Redesigning a minibinder for a Rhodococcus PE domain protein

The target was a PE domain-containing protein from Rhodococcus, possibly one domain of it.

Target sequence: MSSPEQSIQLDDDVAGAAAGELLGVATRVVEMKKRFVEAAEAFEADARLDGDVMPASKATVDFFKKAASEAGSNLVDSSDKLEQIGNAINGRIAEGQFEQAQTVSEVGAVDSGGTPR

Starting minibinder: MSREERELRELLRAVRALRREVREIDARLAPVEAAFPAETREMRETVDAAQDLIDILERIIERLIRAFRR

Structure prediction before any mutation:
């Protein structure tokens, strides 16, 4: 005999742990953006000799700075989404077993969630 | 597929795209390290840390997708 409540409880425990990990990782993602930017700037500082950077070094500096900026922006966007999803999951778990009200899914044939075109 | 699962799959796709970007940085870093080993140390450490973080994110998102599946 399988119980939807046991399945939901297991999923809630897994989801809760994962949501907590997402929220904890979000701060590491922001720190990683700073590390990328700082590392690119440190390389630039070492490659500048009296303002005369060899052409190959200049291209490399330009690439690292651009890549750090792009990766940094994507990390920030990901961090925002991680926080939104983690908070949403935790909120649904904290409101209890609303997902366990999947018995309402027996009424799901009402098509209230869908938007037929 | 639920709305939550769809959003998590979109996030997973974004994380995999980020991994691709970091791998591109890694690939371009390697020859520069041969010429400037001390000067690239921080970038090497950052790339390695980012790859580890991306691996963690992917595993977390995959676990969440399983939690929302039926």
């Amino acid at each position: 005999m399988s119980s939807p409540e046991q399945s939901i409880q297991l999923d809630d425990d897994v989801a809760g742990a994962a949501a907590g990990e997402l929220l904890g990782v979000a701060t590491r993602v922001v720190e990683m953006k700073k590390r990328f930017v700082e590392a690119a700037e440190a390389f630039e500082a070492d490659a500048r000799l009296d303002g005369d950077v060899m052409p190959a070094s200049k291209a490399t500096v330009d690439f690292f700075k651009k890549a750090a900026s792009e990766a940094g922006s994507n990390l920030v966007d990901s961090s925002d989404k991680l926080e939104q999803i983690g908070n949403a999951i935790n909120g649904r778990i904290a409101e209890g077993q609303f997902e366990q009200a999947q018995t309402v899914s027996e009424v799901g044939a009402v098509d209230s969630g869908g938007t037929p075109r | 597929m639920s709305r939550e699962e769809r959003e998590l799959r979109e996030l997973l796709r974004a994380v995999r795209a980020l991994r691709r970007e970091v791998r591109e940085i890694d690939a371009r870093l390697a020859p520069v390290e041969a010429a400037f080993p001390a000067e690239t140390r921080e970038m090497r450490e950052t790339v390695d840390a980012a790859q580890d973080l991306i691996d963690i994110l992917e595993r977390i998102i995959e676990r969440l997708i399983r939690a929302f599946r039926r």

All structures and binding effects described here were computed, and none was observed in an experiment.

The first step changed the binder at E42->G and I60->V, and predicted affinity was lower than for the starting design, which remained the reference. E42 had rested against the target's A39, and I60 against its A18, E21 and L22. Both changes removed side-chain bulk, and glycine can loosen a helix, but the variant had no reliable placement on the target to confirm either explanation.

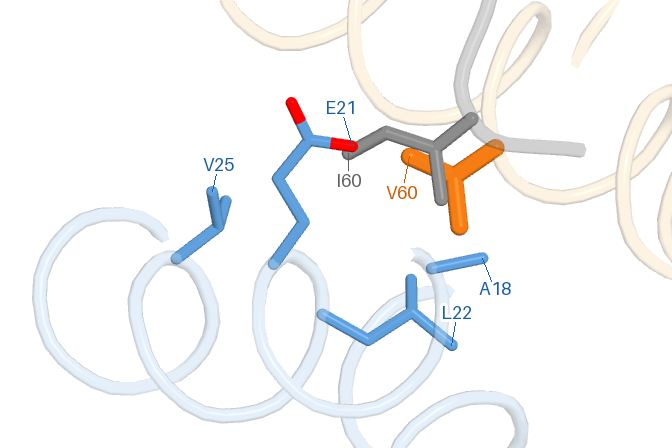
Binder change I60->V near target A18, E21, L22 and V25, with the old side chain gray, the new one orange and the target's residues blue. Dashes in these pictures mark polar contacts in a single prediction; the text follows the consensus of the predictions, so the two can differ.

Step two combined I25->K, E39->L, E42->A and T46->F, and was predicted to be very damaging. I25 had touched the target's F36 and A67, a greasy setting for a charged lysine, while T46 had fitted against its R35 and F36, where a ring may lack room. These were inferences, since the modelled complex was uncertain.

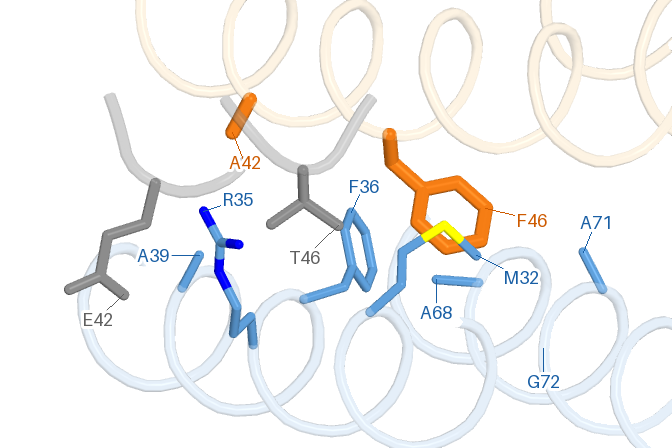
T46->F and E42->A near target M32, R35, F36 and A39.

With L29->F, F36->R, M43->F and T46->F, step three was far inferior by the score. The binder's L29 and M43 had both met the target's F64, and M43 also reached target F36, A39 and A40. Three new rings could have crowded this aromatic patch, though no dependable binding geometry emerged.

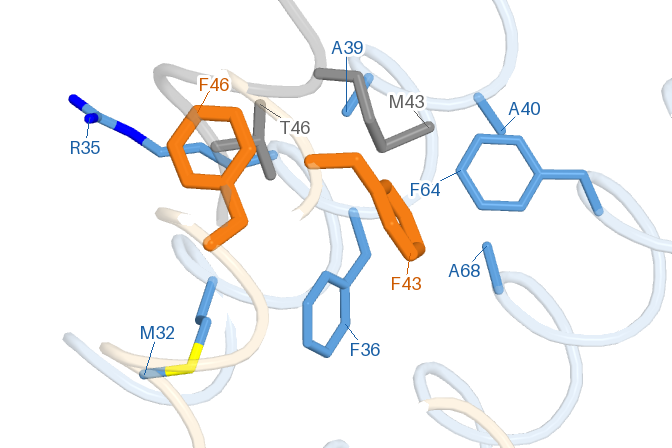
M43->F and T46->F near target F36, A39, A40 and F64.

Step four, I25->K, F36->R and E39->L, was expected to hurt badly and again left the binder's position unresolved. Its loop residues F36 and E39 had both leaned on the target's F43. Lysine at 25 had now appeared in two large losses, consistent with a cost for burying charge, but never on its own.

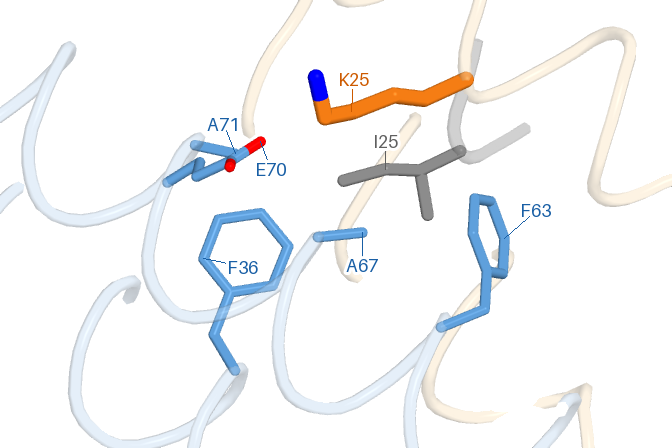
I25->K near target F36, F63, A67 and A71.

Next came E42->W and T46->D, for which predicted affinity was much lower. Tryptophan added considerable bulk by the target's A39. Aspartate might have paired with target R35, but it also brought charge toward target F36 and is a poor helix former. The model was too uncertain to separate these effects.

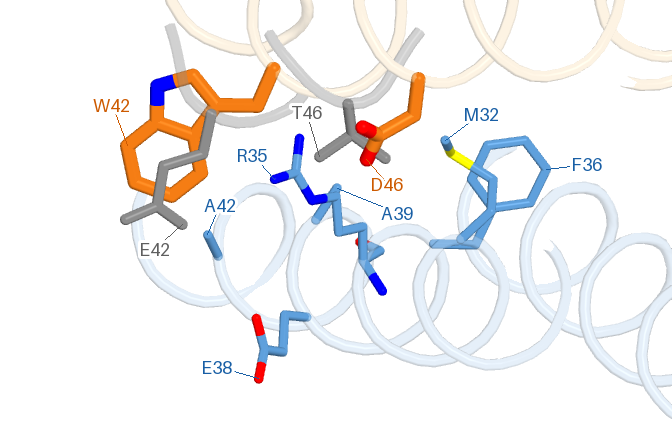
T46->D and E42->W near target R35, F36, E38 and A39.

In step six, L11->D and L64->M were predicted to do severe damage. L11 had nestled among the target's K81, L82 and I85, and L64 among its A18, L22 and I89. No trustworthy complex resulted. Methionine kept the hydrophobic character of its position, so the aspartate was the likelier culprit.

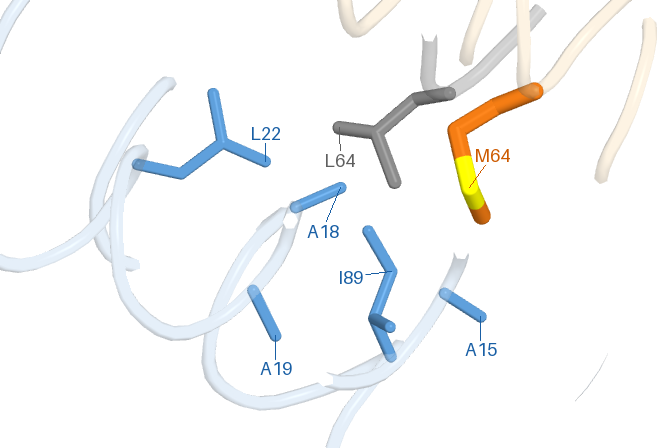
L64->M near target A18, L22 and I89.

The pairing of E39->Q and R66->I was predicted to be tolerated, scoring about level with the reference, which was kept. Glutamine touched the target's F43 and D46 just as glutamate had, suggesting that the charge was dispensable. Binder position 66 had no steady contact in either form.

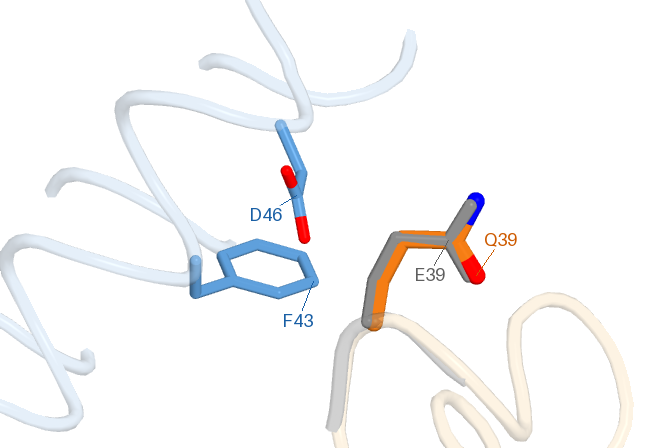
E39->Q near target F43 and D46.

Step eight brought E10->D, A49->M, L53->Q and L57->I, and was inferior by the score, without a credible placement. E10 had formed a salt bridge with the target's K81, which a shorter acid might miss. L53 had covered target V25, R28 and V29, and L57 target V25 and L82, so a polar amide and a reshaped side chain may have spoiled that hydrophobic fit.

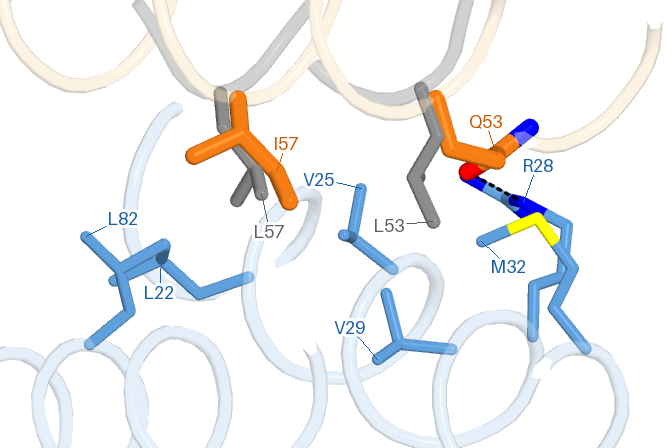
L53->Q and L57->I near target V25, R28, V29 and L82.

Predicted affinity fell sharply with E39->L, L53->R and R66->V. The new contacts could not be established, but arginine at 53 would have faced the target's two valines and its positively charged R28. Together with the glutamine variant, this hinted that the position needed a nonpolar side chain.

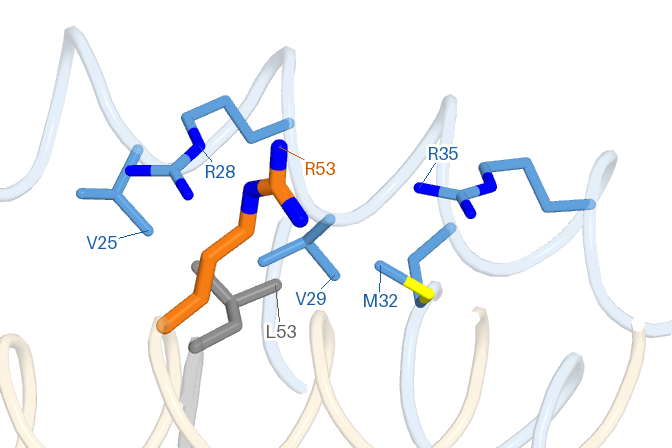
L53->R, laid onto the earlier design's pose, near target V25, R28 and V29.

Step ten, E4->R with T46->F, was expected to hurt. E4 had made a salt bridge with the target's R92, and reversing its charge could have turned attraction into repulsion. The binder's placement was again doubtful. Phenylalanine at 46 had featured only in losses, though always alongside other changes.

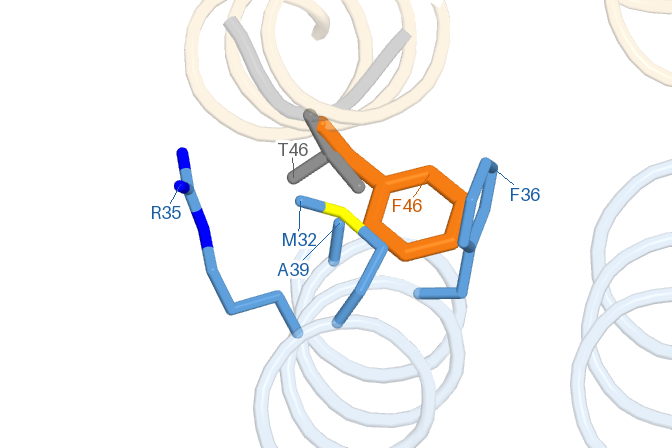
T46->F, laid onto the earlier design's pose, near target M32, R35, F36 and A39.

A variant with L18->R and R28->V was far inferior by the score. The binder's L18 had lain against target L75, and its R28 along target F63. Putting charge beside the leucine and withdrawing a long side chain from the ring were both plausible costs, although no convincing complex was available to check.

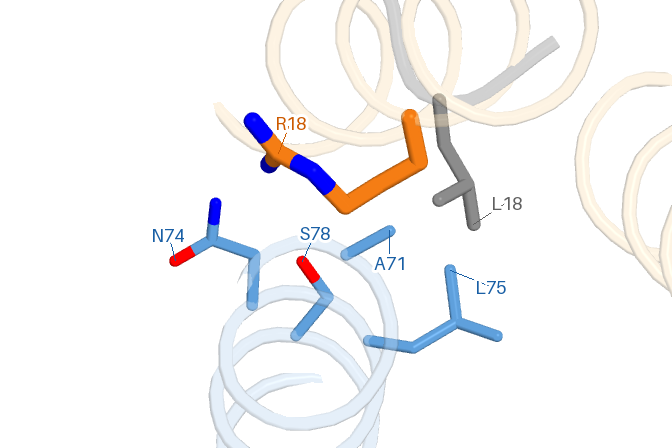
L18->R near target A71, N74, L75 and S78.

Step twelve tried I25->M, E39->N, I60->R and L64->Y, and was predicted to be damaging, with no settled binding geometry. I60 and L64 had shared the target's A18 and L22. That compact nonpolar surface may have suited neither arginine nor tyrosine, even with the target's E21 nearby as a possible partner for the arginine.

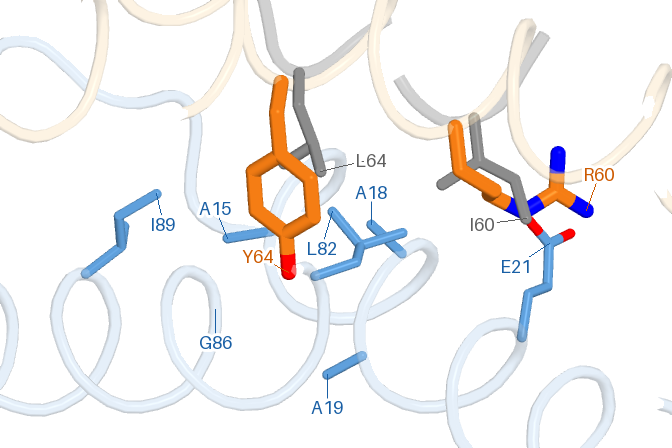
L64->Y and I60->R near target A15, A18, E21 and I89.

The binder changes E21->Q and F36->E were predicted to be highly advantageous and became the new reference. Q21 kept the hydrogen bond to the target's N74, E36 still touched target F43, and binder L11 gained a contact with target S78. Such similar contacts did not explain so large a gain. Removing a negative charge near the target's E70 may have helped, but neither change was tested alone.

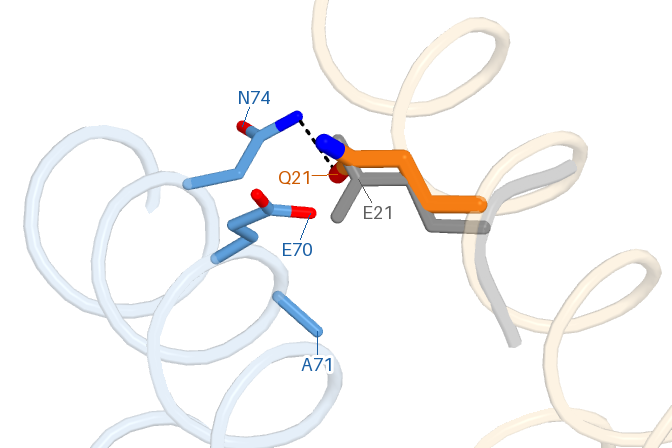
E21->Q near target E70, A71 and N74.

On that new reference, E4->R and E7->D gave a much lower predicted affinity and were dropped. R4 lost the salt bridge to the target's R92 and only grazed its A88 and I89, while D7 kept the contact E7 had with target I85. Farther away, binder E36 lost target F43 and binder M43 lost target F36. Both variants with arginine at 4 had fared poorly, which suggested that the acid mattered.

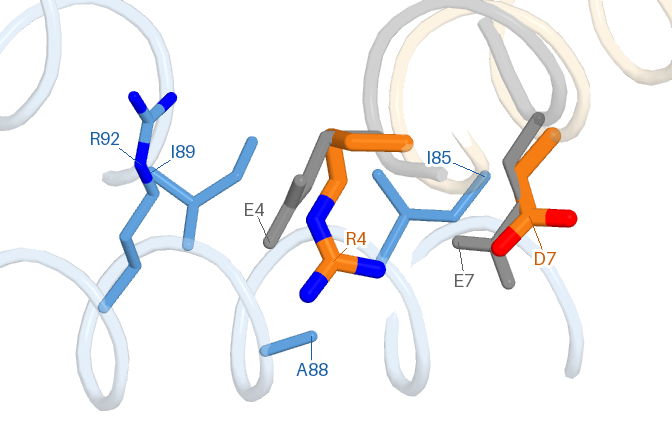
E4->R and E7->D near target I85, A88, I89 and R92.

Step fifteen, E39->M, T40->G and A49->G, was superior by the score and was carried forward. M39 retained the target's F43 and D46 and added A47, plausibly because a flexible nonpolar chain suited that surface better than an acid. G40 only brushed target F43 and D46, and position 49 stayed marginal. Elsewhere, binder A14 gained a backbone hydrogen bond to target N74, and binder L18 and I25 reached target A71 and F64, respectively. Binder V32 lost target T60 and F64, and binder E36 lost target F43, so the gain could not be pinned on one change.

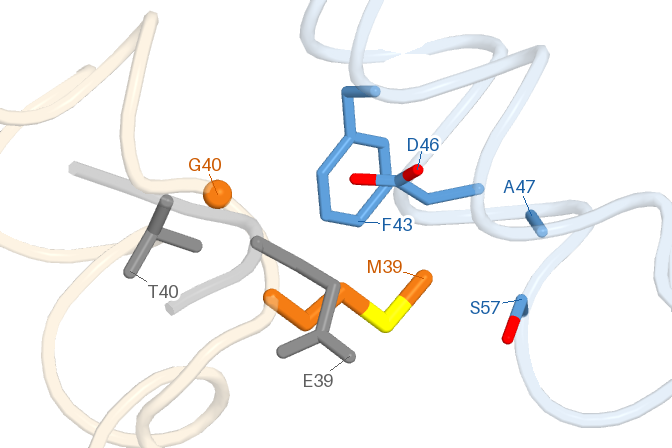
E39->M and T40->G near target F43, D46, A47 and S57.

The combination of A14->E, V32->Y, D52->E and R70->H was expected to help, and it replaced the reference. E14 traded the backbone bond to target N74 for a salt bridge with target K81. Where valine had touched only target F43, Y32 also reached target S57 and T60, hydrogen bonding to the latter. E52, one carbon longer than the aspartate, formed a new salt bridge with target R28. The added polar pairings probably outweighed the losses, which included R70's contacts with target S7 and L10 and those of binder I25 and M43 with target F36.

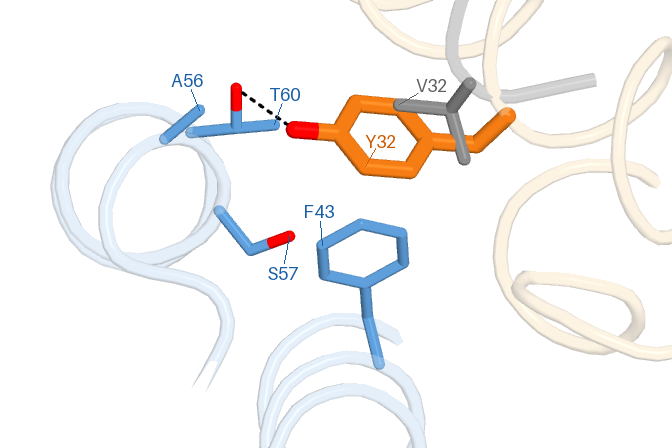
V32->Y near target F43, A56, S57 and T60.

That design was the best overall, far superior to the start by the score and with a confidently predicted interface. It carried the changes from steps thirteen, fifteen and sixteen.

Final minibinder: MSREERELRELLREVRALRRQVREIDARLAPYEAAEPAMGREMRETVDGAQELIDILERIIERLIRAFRH

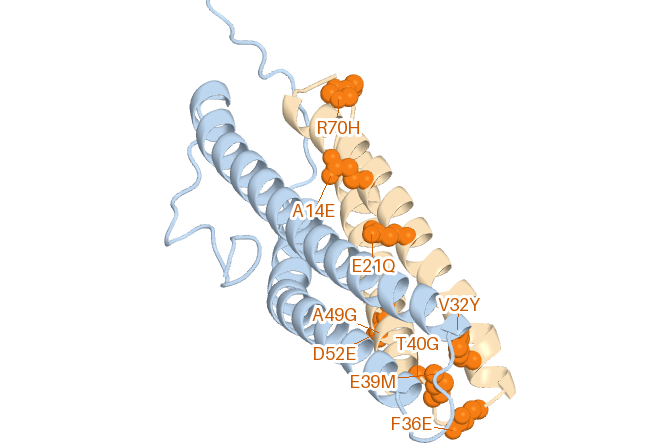
The final complex, with the target pale blue, the binder pale orange and the side chains that differ from the start as orange spheres.

For this target, the predictions favored a hydrophobic core spread over both binder helices. Binder L11 and L18 covered the target's L82 and L75, binder I25, L29 and M43 gathered around its F64, and binder L53, L57, I60 and L64 followed the helix from its A18 to V29. The target's F43 accommodated a tyrosine at binder position 32 and a methionine at 39.

Around that core, the predictions favored acids at binder positions 4, 14 and 52, facing the target's R92, K81 and R28, and arginines at 59 and 63, facing its E21. The best design also had a neutral hydrogen-bonding glutamine at 21, facing target N74, which had arrived together with glutamate at 36.

The predictions disfavored charge at core positions 11, 18, 25, 53 and 60, arginine at 4, and a ring or an acid in place of the small T46. Because every step made several changes, these preferences were firmer as a pattern than for any single residue.